User: The target is PTS glucose transporter subunit IIA from an unclassified Erysipelothrix, possibly just one domain of it.

Target: MGLFSRNKKSIDHQINAFTSGTVIPLKDVPDQVFAQGYMGEGVAIEPTDNNIYAPCDGVLTVVFPTGHAYGISREDGVELLVHLGIDTVELNGQGFTVLVKKGDKVKRGDKLAIVDWDFIKSQGKSTISPLIVTSGQAITITDIPQITPTIDDFIKII

Starting binder: KKKKYKKMSKKDRKEMKKAMKKLAKKFKEKGEKGKGFVLFILFDSPELPPPGELKKMSDEEIDEYVEEKAEEYGVDFDDLKEVFDELKEELNQ

The two are predicted to dock like this:
């Protein structure tokens, strides 16, 4: 923690997981628009935690009233999408508690939402949740089978 | 908003997703990688017009809808307009 915490890496460009769970390669997401990379490069999480956190610093540019998706824009032009489950727009907000609104400035780790994943499963929906870099940059993903929001640099922009 | 569309049927949602998949692939092949949010808005927005309504929208109706959604989502009007026009074209094939 000592000297490294105060050198040139004090600028927070980190992109962390938005929740805890099992890391799912994007190609294995059960929705071909995500799996084929049409929205951008990314990764997914099969969650074990009902709490959803901001993956990075930025401004929330999209918060759907249904609570299933969040768009975050960074000052450097990187834009991210957190999509909670698959086809979960069909639930019309049931199972989602939204804690933020469009235009909010967030810091990495701020709580965005609470999701009742047991309810989502009970409705026959996949809980696999993509994290996508939608602004077109190439990325690397940390190769780890389980992730938490406190593990730094889950995604790095190339 | 003045005009709200009813929730899509399962059949309409499948039709919309097929058109969106073709459109998203076309944009990726053209090297338009930075349009992920625009494509997502059309892919998974809870307020999309059903295919039957979208196919019949006039240019004026499309412009009004796109202007409203571009402001709402903070995306560029021309980008969203292009995606919406191509979606309509795809649905009419």
């Amino acid at each position: 923690m000592g000297l490294f915490s105060r050198n040139k890496k004090s600028i927070d460009h980190q992109i962390n997981a938005f929740t805890s769970g099992t890391v799912i390669p994007l190609k294995d997401v059960p929705d071909q628009v995500f799996a084929q990379g049409y929205m951008g490069e990314g990764v997914a999480i099969e969650p074990t935690d009902n709490n959803i956190y901001a993956p990075c610093d930025g401004v929330l540019t999209v918060v759907f009233p249904t609570g299933h998706a969040y768009g975050i824009s960074r000052e450097d032009g990187v834009e991210l999408l957190v999509h909670l489950g698959i086809d979960t727009v069909e639930l019309n907000g049931q199972g989602f508690t939204v804690l933020v609104k469009k235009g909010d400035k967030v810091k990495r780790g701020d709580k965005l939402a609470i999701v009742d994943w047991d309810f989502i499963k009970s409705q026959g929906k996949s809980t696999i949740s993509p994290l996508i870099v939608t602004s077109g940059q190439a990325i690397t993903i940390t190769d780890i089978p389980q992730i938490t929001p406190t593990i730094d640099d889950f995604i790095k922009i190339i | 908003k003045k005009k709200k569309y009813k929730k899509m049927s399962k059949k309409d949602r499948k039709e919309m997703k097929k058109a969106m998949k073709k459109l998203a692939k076309k944009f990726k092949e053209k090297g338009e990688k930075g349009k992920g949010f625009v494509l997502f808005i059309l892919f998974d927005s809870p307020e999309l017009p059903p295919p039957g309504e979208l196919k019949k929208m006039s240019d004026e109706e499309i412009d009004e809808y796109v202007e409203e959604k571009a402001e709402e989502y903070g995306v560029d009007f021309d980008d969203l307009k292009e995606v919406f026009d191509e979606l309509k074209e795809e649905l009419n094939q």

How does this 93-residue minibinder sit?

Expert: All structures here are computed, as is every verdict on binding; nothing is measured. On the binder's first helix, Arg13 and Lys17 form salt bridges with the target's Glu90, Asp31 and Asp87, while Ala24, Lys25 and Lys28 lie against target Tyr38. On its second helix, Phe37, Phe40 and Phe43 cover a hydrophobic patch including target Val33, Met39, Val62 and Phe64, and Asp44 hydrogen-bonds to target His68 and His83. Each round is compared with the baseline, the best design so far.

User: Binder Lys33 touches target Gly136, Gly36 makes a backbone hydrogen bond with target Thr134, and Pro46 and Tyr73 meet target Phe64. What happens to affinity with proline, leucine, glutamate and alanine in their respective places?

Expert: Predicted affinity falls sharply. The new residues hardly reach the target, the Thr134 bond disappears and the binder shifts. Proline may disturb the helix, but no single mutation can be blamed.

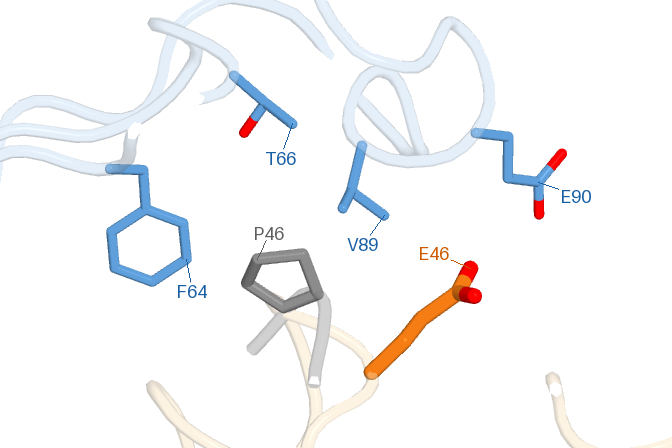
Glutamate in place of Pro46 near target Phe64, Thr66, Val89 and Glu90, with the old side chain gray, the new orange and the target blue. Throughout, dashed lines are the polar contacts of just the one model drawn; the text goes by what most predictions agree on, which may be fewer bonds.

User: Binder Phe37 rests on target Val62, Gly71 and Thr134. My colleague thinks valine in its place binds more poorly. True?

Expert: No, predicted binding is comparable, and the baseline stays. Valine keeps Thr134 and picks up target Met39, so an aromatic ring seems dispensable here.

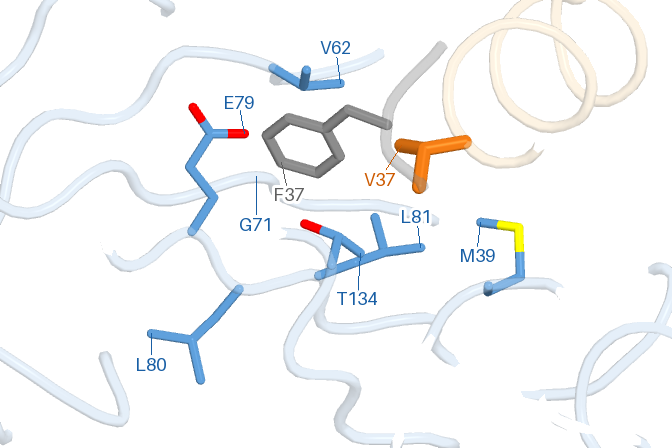
Valine in place of Phe37, with target Met39, Val62, Gly71 and Thr134.

User: Binder Phe43 contacts target Val33 and Met39; Pro46 contacts target Phe64, Thr66 and Val89. Isoleucine in place of both: gain, loss, or wash?

Expert: A large predicted loss. Ile43 only grazes Val33, Ile46 finds no lasting partner, and the binder moves, breaking its Asp44 bonds to target His68. The pair may dislodge this end of the helix.

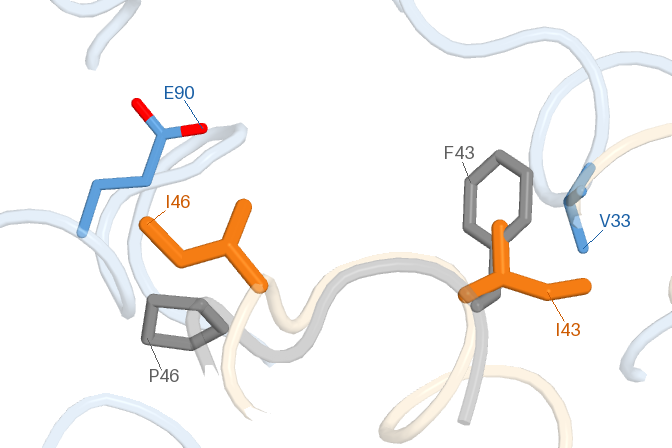
Isoleucine in place of Phe43 and Pro46, with the old binder overlaid on the new pose, near target Val33 and Glu90.

User: Binder Glu71, in the fourth helix, just brushes target Lys102. Would methionine in its place bind weaker or stronger?

Expert: Probably neither; the predictions are roughly equal, so the baseline stands. Methionine is just as marginal a contact, suggesting the charge matters little here.

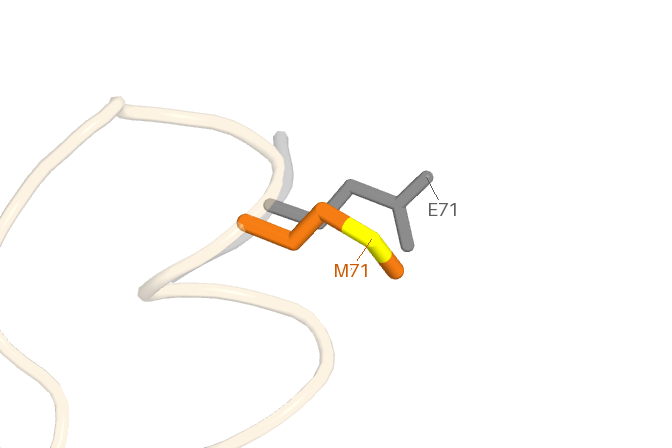
Methionine in place of Glu71, with no target residue close enough to draw.

User: Binder Lys21 leans on target Val33, and Lys33 on target Gly136. What do isoleucine in place of Lys21 and arginine in place of Lys33 do?

Expert: Predicted affinity rises, and both enter the baseline. Ile21 settles against target Gln32, and Arg33 hydrogen-bonds to the backbone of target Gly37. Arginine's long reach and hydrogen-bond donors plausibly suit that loop, though either mutation could be responsible.

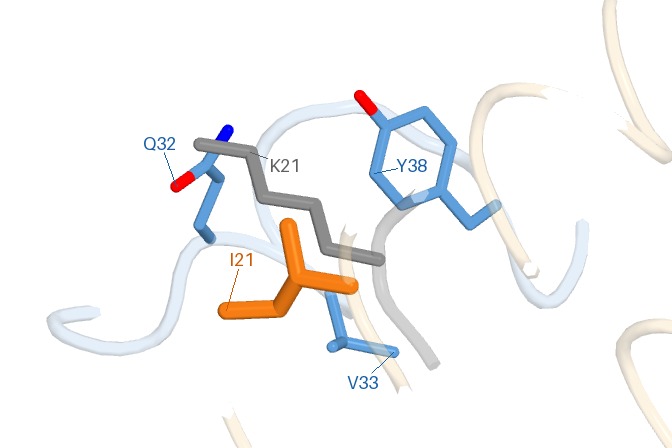
Isoleucine in place of Lys21, with target Gln32, Val33 and Tyr38.

User: Now asparagine replaces binder Arg13, leucine Met20, tyrosine Ile21, and leucine Phe40. The first three touch target Glu90, Val33 and Gln32 respectively; Phe40 spans target Val33, Phe34, Met39, Leu81 and His83. Is my colleague right to expect poorer binding?

Expert: Yes, the prediction agrees. Asn13 and Leu20 lose touch, Tyr21 turns to target Tyr38, and Leu40 gives up Val33 and Phe34 while gaining target Phe64. The binder shifts and its Lys17 salt bridges break too, so lost charge pairing may contribute.

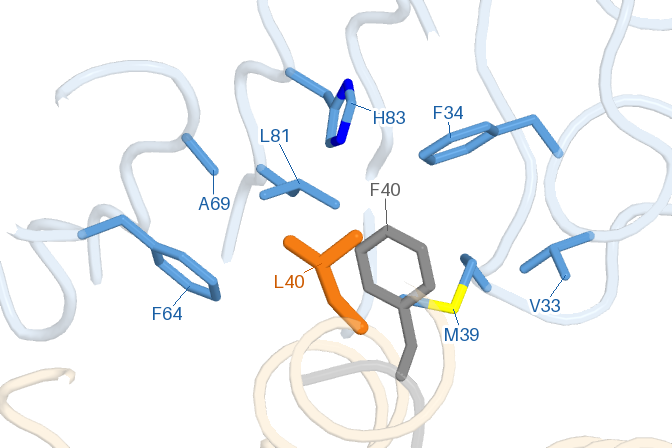
Leucine in place of Phe40, with target Val33, Phe34, Met39, Phe64, Leu81 and His83.

User: In this baseline, binder Phe37 sits against target Thr134. Quick check on methionine there: gain, loss, or wash?

Expert: A predicted loss. Methionine still meets Thr134, and nearby contacts are both made and broken, leaving no clear explanation. With valine tolerated earlier, reduced size alone seems an unlikely cause.

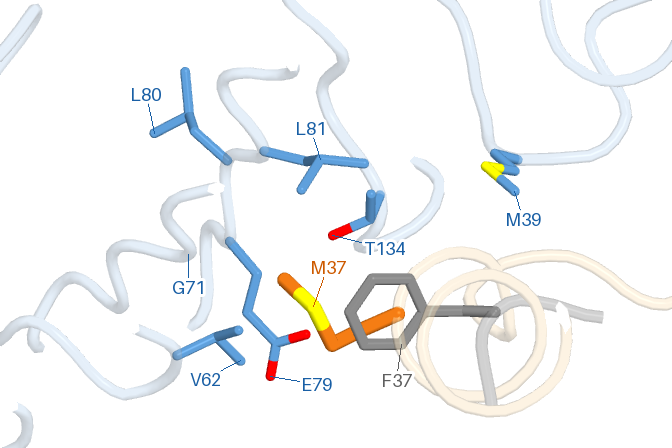
Methionine in place of Phe37, with target Met39, Val62, Leu81 and Thr134.

User: Binder Arg33 bonds to target Gly37, Asp44 to the target histidines, and Glu72 to target Lys102; Pro46 lies along target Phe64, Pro65 and Thr66. With lysine, asparagine, glycine and threonine respectively, is binding weaker or stronger?

Expert: Weaker, the prediction says. Lys33 and Gly72 lose those bonds, and Thr46 only skims the surface. Asn44 still bonds to both histidines, though no longer through its backbone. Several small losses may add up.

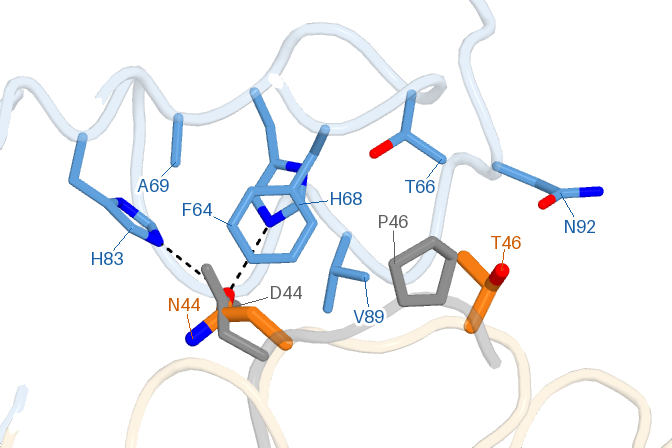
Asparagine in place of Asp44 and threonine in place of Pro46, with target Phe64, Thr66, His68 and His83.

User: Binder Lys25 lies against target Tyr38. What happens with phenylalanine in its place?

Expert: Computed affinity falls. Phenylalanine touches the same tyrosine, so the contacts don't explain it. Perhaps a flexible, charged chain suits this spot better than another ring.

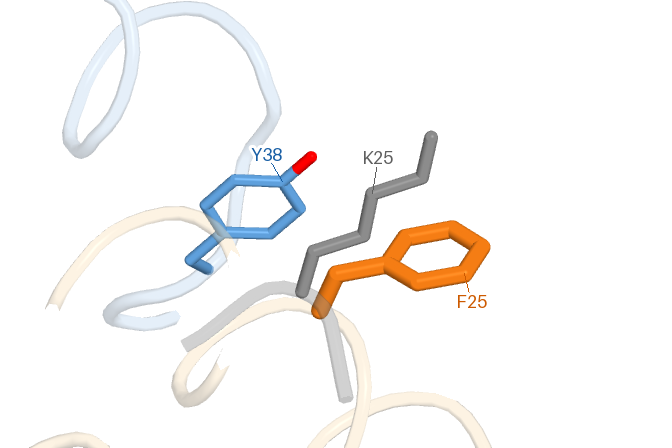
Phenylalanine in place of Lys25, beside target Tyr38.

User: Binder Lys28 also meets target Tyr38, and hydrogen-bonds to the backbone of target Gln36. My colleague expects histidine there to bind more poorly. Does it?

Expert: No, it is predicted to bind more strongly and joins the baseline. His28 keeps Tyr38 but loses the hydrogen bond. Its compact ring may fit the tyrosine better, though the contacts alone don't account for the gain.

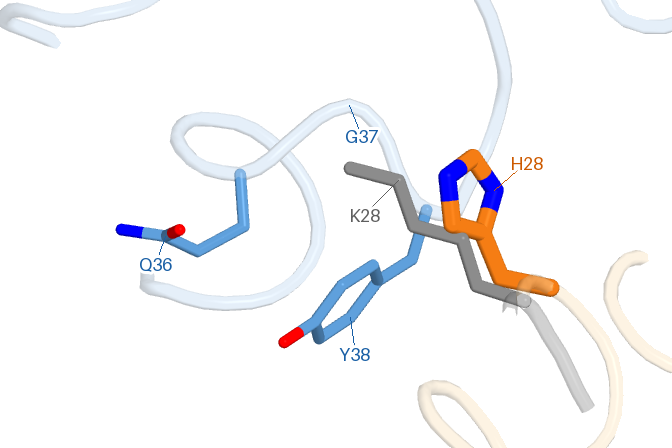
Histidine in place of Lys28, with target Gln36, Gly37 and Tyr38.

User: Binder Pro46, in the loop after the second helix, now rests on target Thr66. Tyrosine in its place: gain, loss, or wash?

Expert: A predicted gain, carried forward. Tyr46 lies on target Val89, while binder Arg13 adds a salt bridge to target Asp87 and Arg33 meets target Tyr38 and Met39. Covering the valine with a broad ring may help, as may those distant adjustments.

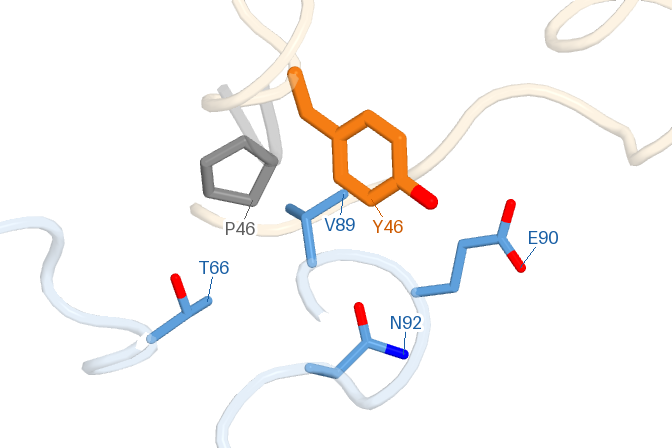
Tyrosine in place of Pro46, with target Thr66, Val89, Glu90 and Asn92.

User: Next come glutamate in place of binder Asp12, valine for Phe37, tyrosine for Ile41 and phenylalanine for Leu42. Phe37 touches target Met39 and Thr134, Ile41 touches target Phe64, and the others have no lasting contact. Weaker or stronger?

Expert: Stronger, by prediction, and all four are kept. Tyr41 spreads across target Val62, Phe64 and Leu81, Val37 retains phenylalanine's partners, and Glu12 and Phe42 stay clear. Binder Arg33 now bonds to the backbone of target Thr134 and Ser135. Fuller coverage of the hydrophobic patch is a plausible reason, but Tyr41 isn't tested alone.

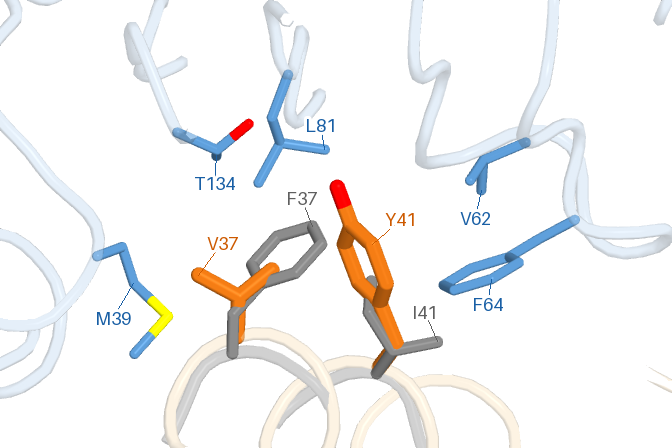
Tyrosine in place of Ile41 and valine in place of Phe37, with target Met39, Val62, Phe64, Leu81 and Thr134.

User: Binder Arg33, Tyr41 and Tyr46 hold those contacts, and Ile21 still meets target Gln32. What happens with valine in place of Ile21, aspartate for Arg33 and phenylalanine for both tyrosines?

Expert: Modelled affinity drops. Val21 moves to target Val33, Phe41 loses target Leu81, and Phe46 touches target Thr66 and Val89. Asp33 is short and cannot donate hydrogen bonds to backbone carbonyls, which may explain part of the decline.

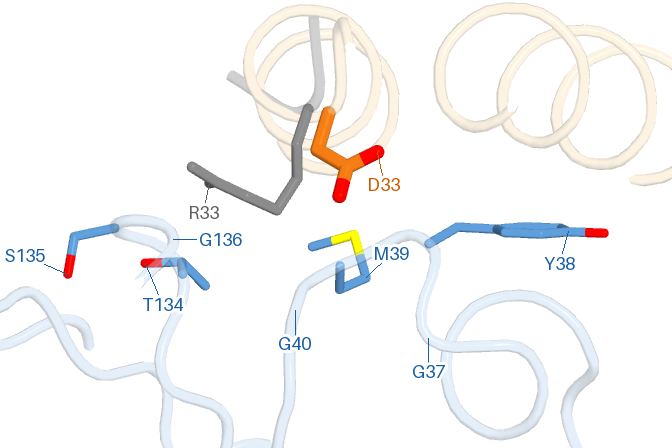
Aspartate in place of Arg33, with target Gly37, Tyr38, Met39, Thr134 and Ser135.

User: Take alanine in place of binder Ile21 and Asp44, lysine for Arg33 and leucine for Gly36. Ile21 meets target Gln32, Asp44 the target histidines, Arg33 target Thr134 and Ser135, and Gly36 grazes target Met39. Poorer binding, as my colleague suspects?

Expert: Yes, far poorer in the prediction. Leu36 gains contact with Met39, but Ala21 hardly reaches anything, Lys33 merely rests on Ser135, and Ala44 touches only target Phe64. Losing hydrogen bonds at both ends of the second helix probably contributes.

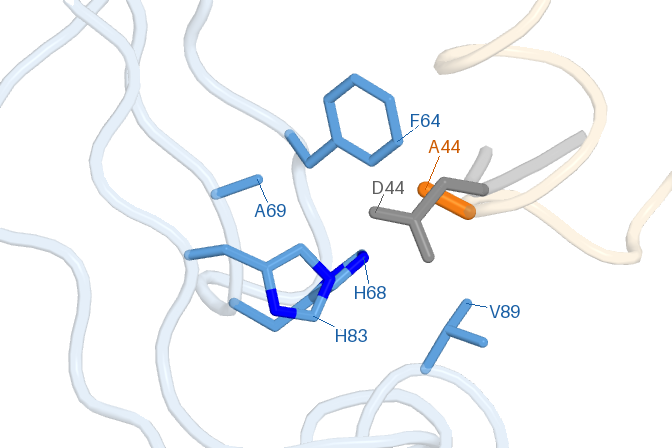
Alanine in place of Asp44, with target Phe64, His68 and His83.

User: Binder Arg13 pairs with target Asp87 and Glu90, Arg33 and Asp44 make those same hydrogen bonds, and Tyr46 covers target Val89. Leucine, asparagine, alanine and phenylalanine respectively: gain, loss, or wash?

Expert: A large predicted loss. Leu13, Ala44 and Phe46 keep no lasting contact, and Asn33 only brushes the target. Several polar anchors vanish together, so their individual costs remain unknown.

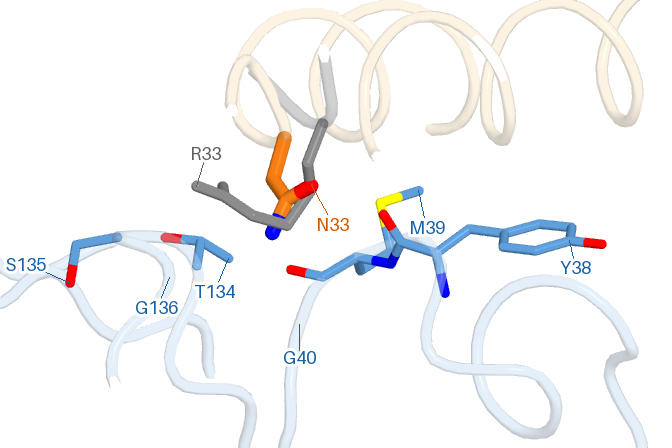
Asparagine in place of Arg33, with target Tyr38, Met39, Gly40, Thr134 and Ser135.

User: Which design comes out best?

Expert: The one from round twelve, carrying Glu12, Ile21, His28, Arg33, Val37, Tyr41, Phe42 and Tyr46. It is predicted to bind far better than the start, with a confidently modelled interface.

Final binder: KKKKYKKMSKKERKEMKKAMIKLAKKFHEKGERGKGVVLFYFFDSYELPPPGELKKMSDEEIDEYVEEKAEEYGVDFDDLKEVFDELKEELNQ

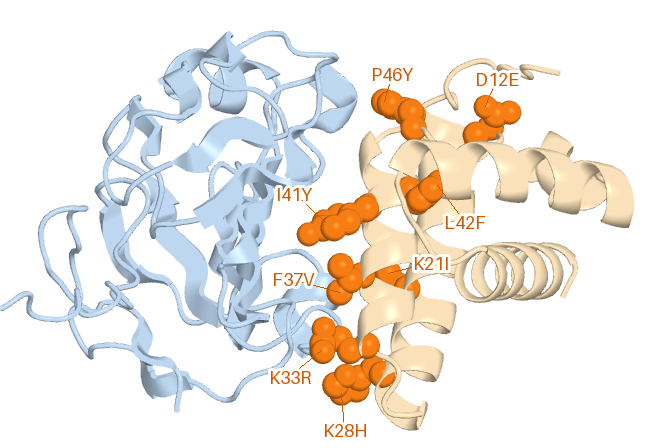
The final complex, with the target pale blue, the binder pale orange and side chains that differ from the start as orange spheres.

User: What does this target want from a binder?

Expert: The predictions favor a hydrophobic center with polar anchors around it. Binder Phe40 and Tyr41 cover the patch running from target Val33 and Met39 to Phe64 and Leu81, with valine or phenylalanine at 37. Around them, they favor Asp44 for the target's His68 and His83, Arg33 for its backbone at Thr134 and Ser135, and positive charges at 13 and 17 for its Asp31, Asp87 and Glu90. Most of this rests on modelled contacts and combined mutations; histidine at 28, against target Tyr38, and tyrosine at 46, over target Val89, each help on their own.

The predictions argue against phenylalanine at 25 and methionine at 37 and, less directly, against shortening the polar anchors or replacing the rings at 40 and 43 with smaller side chains.